Interviewer: What surface does this nanobody cover?

Designer: A mostly helical face of RprY, a transcriptional regulatory protein from Bacteroidota, where aromatic side chains lie among lysines and an arginine. Nothing here is measured in a lab: structures and outcomes alike are computed.

Interviewer: The target sequence is: MKSLSKLSPKENELLRLLALHENDLMPRDLALNKIWKDDNYFTSRSMDVYIAKLRKYLKDDERVEIVNIHGEGFRLITNREDEYI

The starting nanobody is: QVQLVESGGGSVQPGGSLRLSCVVSGYTDGIFAYGWFRQVPGKGLEWVSGIEVGSGNTYYADSVKGRFTISQDNAKNTVYLQMNSLKPEDTAMYYCAAGYIDDDTGEQYTYWGKGTQVTVSS

Predicted structure:
Amino acid sequence: MKSLSKLSPKENELLRLLALHENDLMPRDLALNKIWKDDNYFTSRSMDVYIAKLRKYLKDDERVEIVNIHGEGFRLITNREDEYI
Amino acid sequence: QVQLVESGGGSVQPGGSLRLSCVVSGYTDGIFAYGWFRQVPGKGLEWVSGIEVGSGNTYYADSVKGRFTISQDNAKNTVYLQMNSLKPEDTAMYYCAAGYIDDDTGEQYTYWGKGTQVTVSS
């Protein structure tokens, strides 16, 4: 997917932070303060824009998904094949 | 290159209503959200209400929920704030603001109007 290699700085920072919290909660306030350096009405709306952009870039990779954790933040879910015995 | 012009402010008695308008012009394609803010002299800016351009989702400060309604009319490039059941505490200068993301650089900007005065007094 060519668009992932051309991510903007905020898209890269957001995806990296999601990946550092892989399969766990990335708190909304953590991401806003770390990446946007402020937690306010407009930075919250801006993060939602970037989450939507990342979802679009990842839509063709069925191994990953960004999900909302209601009121708390986001989670990057990776669908790794479990080793079955 | 975004301009915001507020109107509709004025004086009203407690319990009254006003409708603020914010006319938006310039390069609007990068606008992702609008907000209404207010400021009482000697205090900081207080966020009042907001609307997302794409989804149309609306947001309200607890102090105005149930009394104020934000809306947009994209055909007129206008954002509205309907203010009902006004209280003396709502007296402030009201500002329209727009959040903007430059598609080319990813840089984020906030554009502000000059404000419109709302006075609620008996």
């Amino acid at each position: 997917m060519k668009s992932l290699s051309k991510l903007s700085p905020k898209e890269n920072e957001l995806l990296r932070l999601l990946a550092l919290h892989e399969n766990d909660l990335m708190p909304r306030d953590l991401a806003l303060n770390k990446i946007w350096k402020d937690d306010n009405y407009f930075t919250s709306r801006s993060m939602d824009v970037y989450i939507a952009k990342l979802r679009k870039y990842l839509k063709d990779d069925e191994r990953v998904e960004i999900v909302n954790i209601h009121g708390e933040g986001f989670r990057l879910i990776t669908n790794r094949e479990d080793e079955y015995i | 290159q975004v301009q915001l012009v507020e109107s509709g402010g004025g004086s009203v008695q407690p319990g009254g209503s006003l409708r603020l308008s914010c006319v938006v012009s310039g390069y609007t394609d990068g606008i992702f959200a609008y907000g209404w803010f207010r400021q009482v002299p000697g205090k900081g800016l207080e966020w009042v209400s907001g609307i997302e351009v794409g989804s149309g989702n609306t947001y309200y400060a607890d102090s105005v929920k149930g009394r104020f309604t934000i809306s947009q009319d994209n055909a007129k490039n206008t954002v509205y704030l309907q203010m009902n059941s006004l209280k003396p505490e709502d007296t402030a200068m009201y500002y329209c603001a727009a959040g903007y993301i430059d598609d080319d650089t990813g840089e984020q900007y906030t554009y502000w109007g000059k404000g419109t005065q709302v006075t609620v007094s008996s």

Numbering runs sequentially along each chain, not by an antibody scheme. Substitutions are in the binder, and each round is compared with the baseline, the best design so far. We begin with G50→V and I101→V. G50 in CDR2 grazes target Y41, and I101 in CDR3 rests on target V49 and Y50. What happens?

Designer: The variant badly underperforms in silico, with no reliable pose. Valine may crowd the glycine's space, or reach less of the target than isoleucine does.

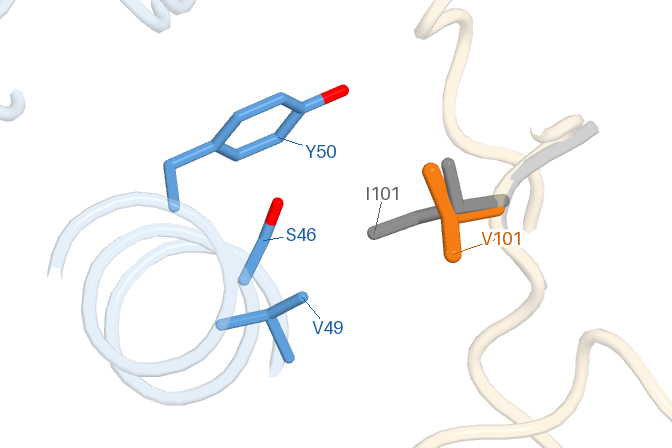
I101→V laid onto the earlier pose near target S46, V49 and Y50, with the old side chain gray, the new orange and target residues blue. These views use one predicted model apiece and draw its polar contacts as dashes; the text counts only contacts that most of the models share.

Interviewer: Next come Y34→I and Y59→V. In CDR1, Y34's backbone hydrogen-bonds to target Y41, while Y59 in CDR2 lies against target Y41 and R45.

Designer: That is expected to be a much weaker binder, and its placement is uncertain. Both aromatic rings go at once, so neither loss can be singled out.

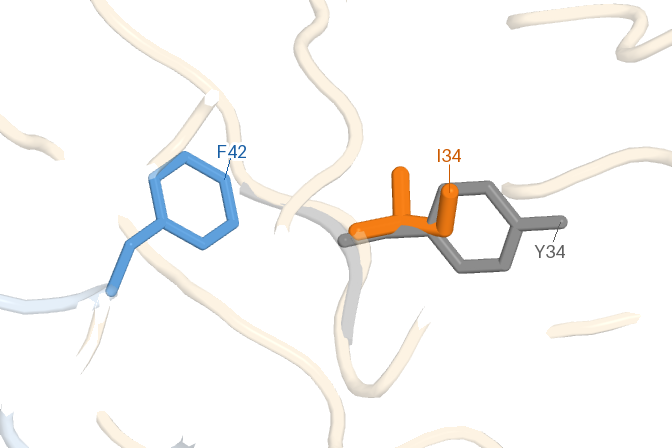
Y34→I on the earlier pose, near target F42.

Interviewer: And Y34→I with Y59→S, replacing the same tyrosines beside target Y41 and R45?

Designer: It is computed to be strongly unfavorable, again without a dependable pose. Suspicion falls on the shared Y34→I, although both replacements at 59 could also hurt.

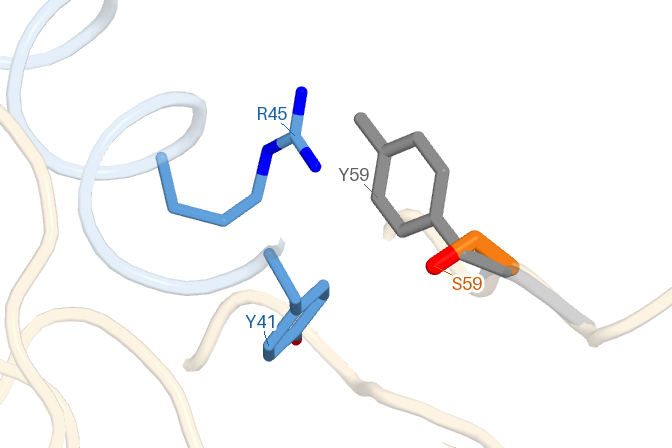
Y59→S on the earlier pose, near target Y41 and R45.

Interviewer: What about A33→F and Q108→M? A33 in CDR1 nestles against target F42 and R45, and Q108 in CDR3 hydrogen-bonds to target W36 and S46.

Designer: The pair underperforms heavily in silico and finds no convincing position. Phenylalanine may be too large, and methionine lacks glutamine's hydrogen-bonding amide.

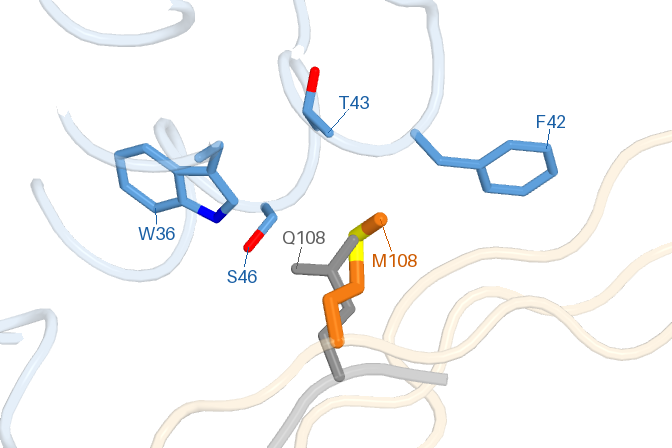
Q108→M with target W36, F42, T43 and S46.

Interviewer: Now G50→A and G99→F. G50 skims target Y41, and G99 in CDR3 skims target F42.

Designer: Expect a far weaker binder, with no trustworthy pose. A glycine that hardly contacts the target may still matter by leaving room or letting the backbone bend.

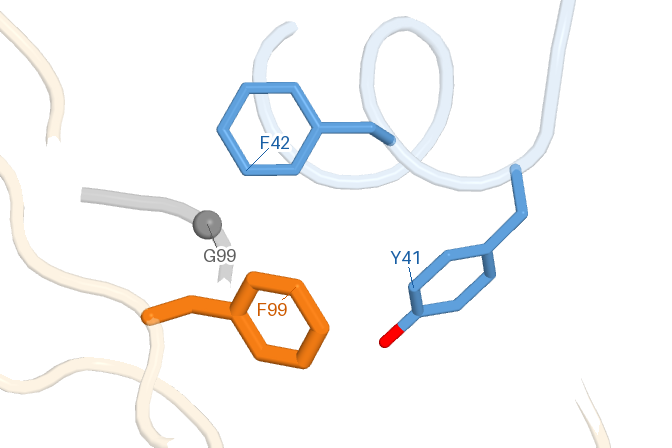
G99→F with target Y41 and F42.

Interviewer: Take Y34→L and G99→R, at the backbone bond to target Y41 and the light contact with target F42.

Designer: Together they are computed to be very unfavorable, and the complex is unresolved. Arginine brings bulk and positive charge toward an already basic face, though losing Y34's ring could matter as much.

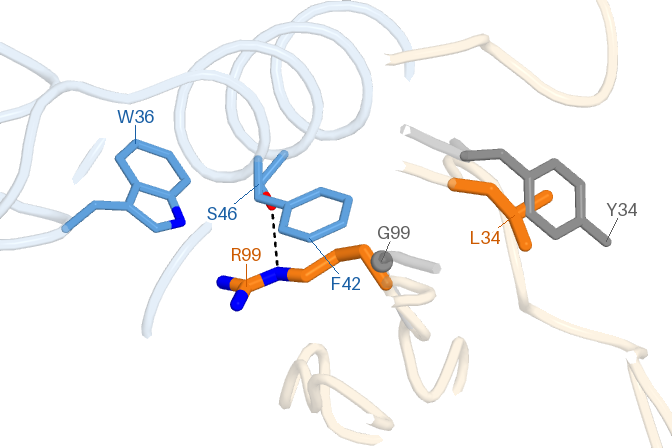
Y34→L and G99→R with target W36, F42 and S46.

Interviewer: How about A33→Y and Y59→V? Both old residues touch target R45, with A33 also on F42 and Y59 on Y41.

Designer: This underperforms by a wide margin in silico, giving no credible pose. Another ring at 33 suggests crowding, but the change at 59 confounds that reading.

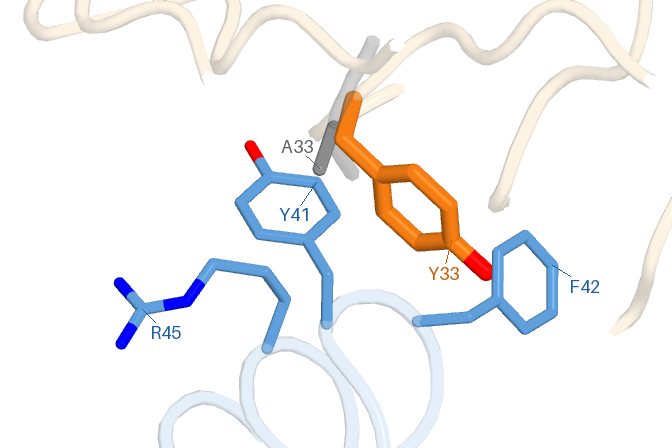
A33→Y with target Y41, F42 and R45.

Interviewer: Then G35→S and A97→Y. G35 in CDR1 brushes target Y41 and F42, and A97 in CDR3 sits against F42.

Designer: A much weaker binder is expected, with no settled placement. Enlarging both residues may leave the target's F42 ring too little room.

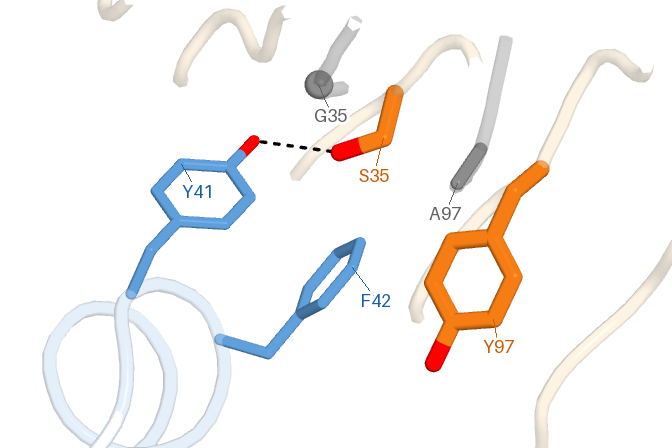
A97→Y and G35→S with target Y41 and F42.

Interviewer: Consider E52→D and Q108→E. E52 in CDR2 lies on target R45 and salt-bridges to it, but is close to the like-charged target D48. Q108 bonds to target W36 and S46.

Designer: This outperforms the baseline in silico and replaces it. D52 keeps the R45 bridge without the close approach to D48. E108 keeps the hydrogen bonds and adds a salt bridge to target K10, while binder Y59 gains a hydrogen bond to R45. Better charge matching probably explains it, though the credit can't be divided.

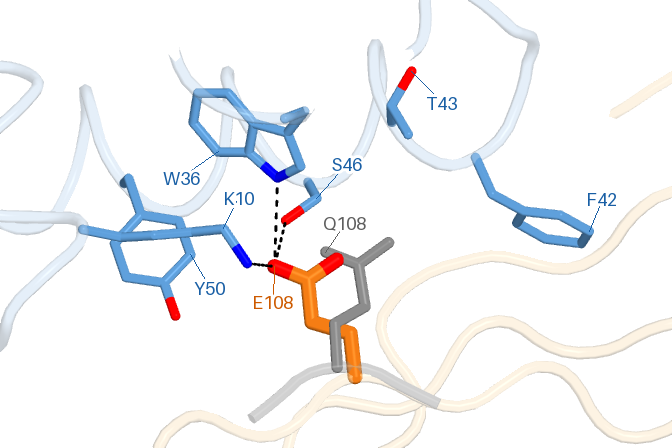
Q108→E with target K10, W36, F42, T43, S46 and Y50.

Interviewer: From that design, what do Y34→F and G99→S do? Y34 has its backbone bond to target Y41, and G99 just reaches target F42.

Designer: They are computed to be highly unfavorable. F34 keeps the bond and S99 leans on F42, but binder A33 loses F42, and the Y59 bond to target R45 and E108 bridge to target K10 disappear. Despite some added contacts with target Y41 and Y50, these small changes seem to unsettle the wider interface.

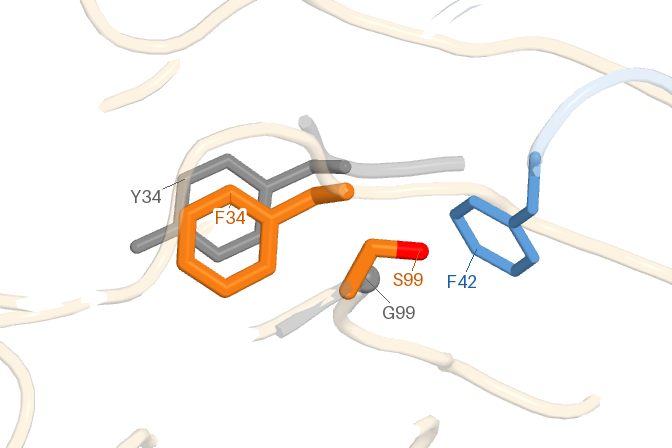
Y34→F and G99→S with target F42.

Interviewer: And Y59→L with G106→N? Y59 lies along target R45 and hydrogen-bonds to it, and G106 in CDR3 grazes target K10 and Y50.

Designer: The pair is computed to be about neutral, so the baseline stays. L59 still rests on R45, and N106 makes only faint contacts, around target S8 to K10 and Y50. Apparently the tyrosine's hydrogen bond is dispensable here.

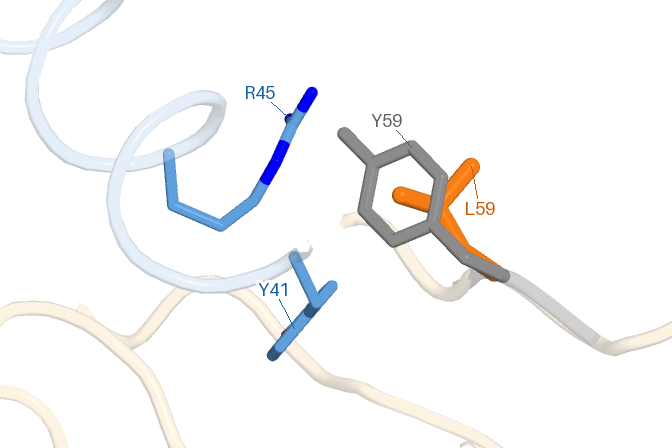
Y59→L with target Y41 and R45.

Interviewer: Next, A33→D and D103→N. A33 touches target F42 and R45, and D103 in CDR3 salt-bridges to target K53.

Designer: That is expected to be a far weaker binder, lacking any reliable pose. It puts a charge against an aromatic ring and removes one that pairs with lysine, and either could be costly.

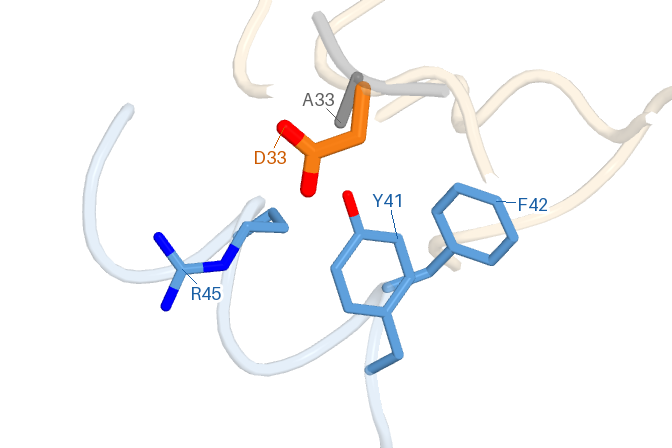
A33→D on the earlier pose, near target Y41, F42 and R45.

Interviewer: What of A97→K and Y100→E? A97 contacts target F42, while Y100 in CDR3 has no consistent partner.

Designer: A stronger binder is expected, and it becomes the baseline. K97 lies against F42, plausibly through its flexible hydrocarbon stem, and E100 has no consistent partner either. Target Y41 gains packing from binder A33 and hydrogen bonds from D52, while Y34 loses its bond to Y41 and Y59 leaves R45. That rearrangement may help, but the contacts don't reveal which substitution drives it.

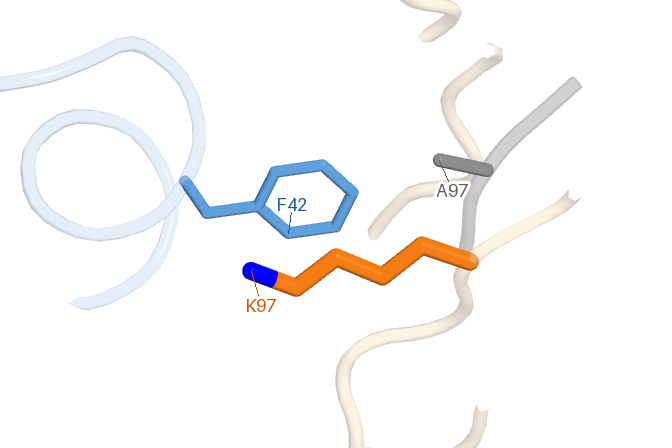
A97→K with target F42.

Interviewer: On that baseline come G99→L and E107→F. These CDR3 residues lightly touch target F42 and Y50, respectively.

Designer: In silico, the variant underperforms sharply. L99 meets F42 and F107 meets target P9, but binder A33 loses target R45, I101 loses S46, and E108 loses its K10 bridge. The added bulk probably displaces useful contacts.

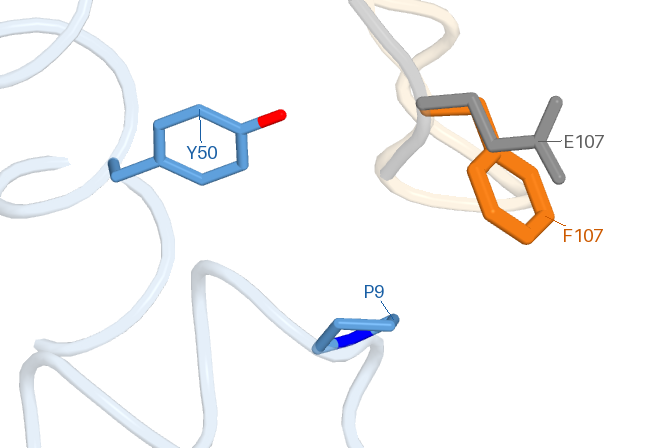
E107→F with target P9 and Y50.

Interviewer: Now F32→P and G106→F. F32 in CDR1 covers target R45, S46 and V49, and G106's backbone now bonds to target Y50.

Designer: They are computed to be severely unfavorable, leaving the pose uncertain. Proline removes a broad ring and constrains the backbone, while phenylalanine may not fit at 106.

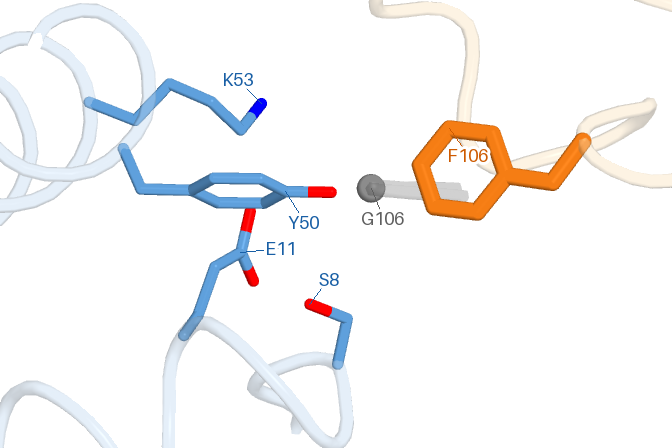
G106→F on the earlier pose, near target S8, E11, Y50 and K53.

Interviewer: What about I101→P and E108→D? I101 spans target S46, V49 and Y50, and E108 bridges to target K10 and bonds to S46.

Designer: Expect a much weaker binder. P101 retains only Y50, and D108 bonds to target W36 and S46 but loses the K10 bridge, perhaps being too short. Binder D103 also loses its backbone bond to target K53 and approaches the like-charged E11, suggesting a shifted loop.

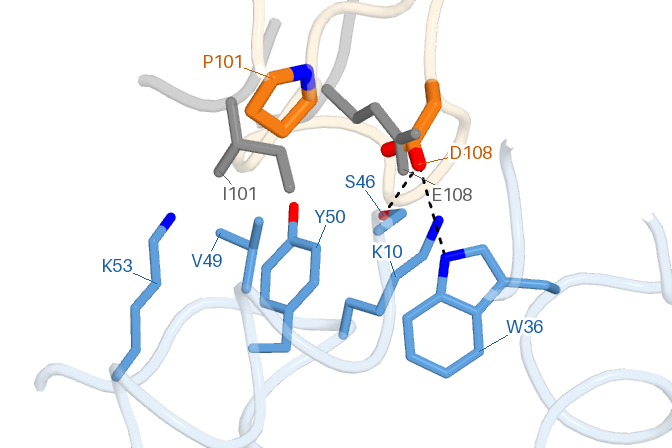
E108→D and I101→P with target K10, W36, S46, V49, Y50 and K53.

Interviewer: Then F32→L and Y59→R, where F32 covers target R45, S46 and V49, and Y59 rests on target Y41.

Designer: This greatly underperforms in silico, with no dependable placement. Leucine offers less surface than the ring, and arginine may be repelled by target R45.

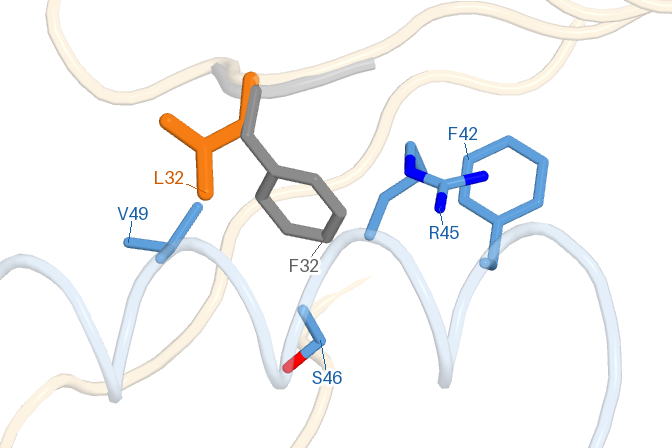
F32→L on the earlier pose, near target F42, R45, S46 and V49.

Interviewer: And Y34→M with K97→L? Y34 now only brushes target Y41 and F42, and K97 lies against F42.

Designer: The combination is computed to be strongly unfavorable. M34 regains the backbone bond to Y41 and L97 still meets F42, but binder D52 loses its Y41 bonds and D103 its backbone bond to target K53. Simply touching F42 seems insufficient.

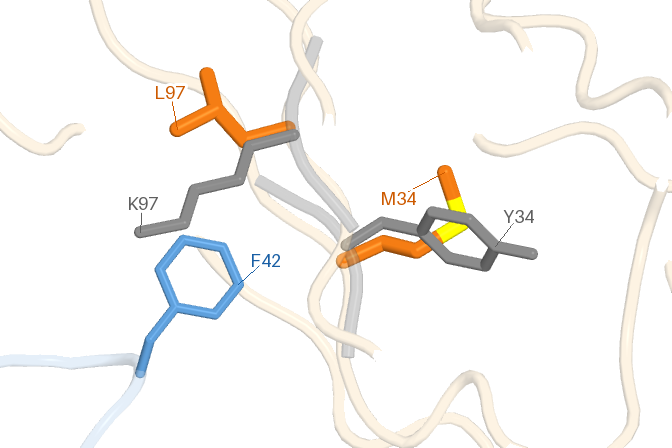
Y34→M and K97→L with target F42.

Interviewer: What happens with I101→L and D102→E? I101 spans target S46, V49 and Y50, and D102 in CDR3 skims target K53.

Designer: A far weaker binder is expected. L101 keeps V49 and Y50 but not S46, E102 has no stable contact, and binder D103 loses its backbone bond to K53. This stretch seems sensitive to side-chain shape even when the chemistry is conserved.

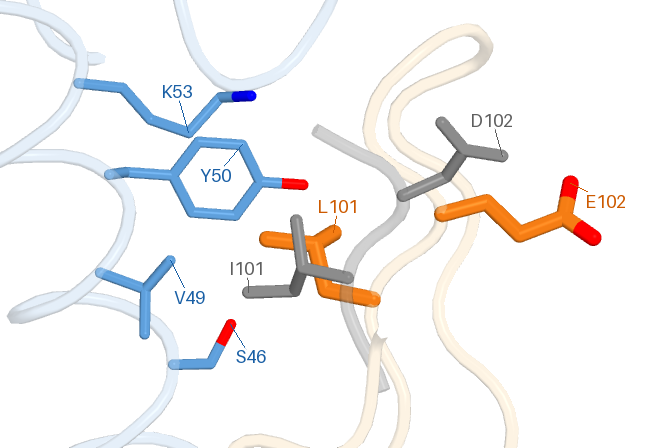
I101→L and D102→E with target S46, V49, Y50 and K53.

Interviewer: Which design comes out best overall?

Designer: The one carrying E52→D, Q108→E, A97→K and Y100→E. It far outperforms the starting nanobody in silico, with a confidently predicted interface. Its sequence is: QVQLVESGGGSVQPGGSLRLSCVVSGYTDGIFAYGWFRQVPGKGLEWVSGIDVGSGNTYYADSVKGRFTISQDNAKNTVYLQMNSLKPEDTAMYYCKAGEIDDDTGEEYTYWGKGTQVTVSS

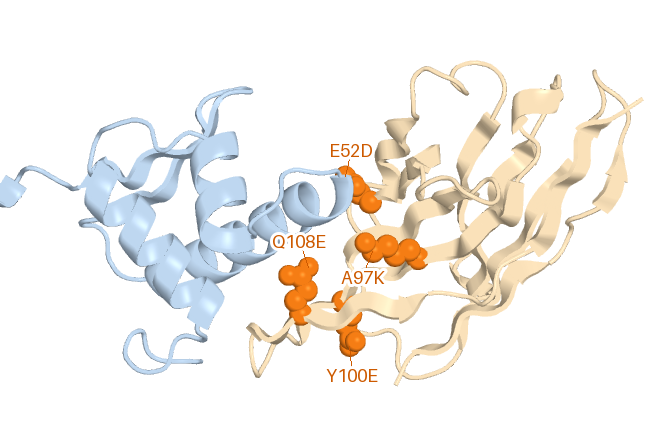
The whole final complex, with the target pale blue, the binder pale orange and side chains that differ from the start as orange spheres.

Interviewer: So what does this target want from a binder?

Designer: The predictions favor close packing around its exposed rings. Target Y41 and F42 are held by binder A33, Y59 and K97, framework F37 and W47, and hydrogen bonds from D52 and the I51 backbone. Aromatic F32 and branched I101 cover the patch around target S46, V49 and Y50, and G106's backbone bonds to Y50.

They also favor acids of suitable reach facing the target's basic residues: D52 for R45, D103 for K53 and E108 for K10.

They argue against enlarging binder A33, G35, G50 or G99, replacing F32, Y34 or I101, shortening E108 or neutralizing D103. Position 59 accepts leucine alongside N106, and 97 accepts a long lysine alongside E100. Because every substitution comes with a partner, these are patterns across pairs rather than proven effects of single residues.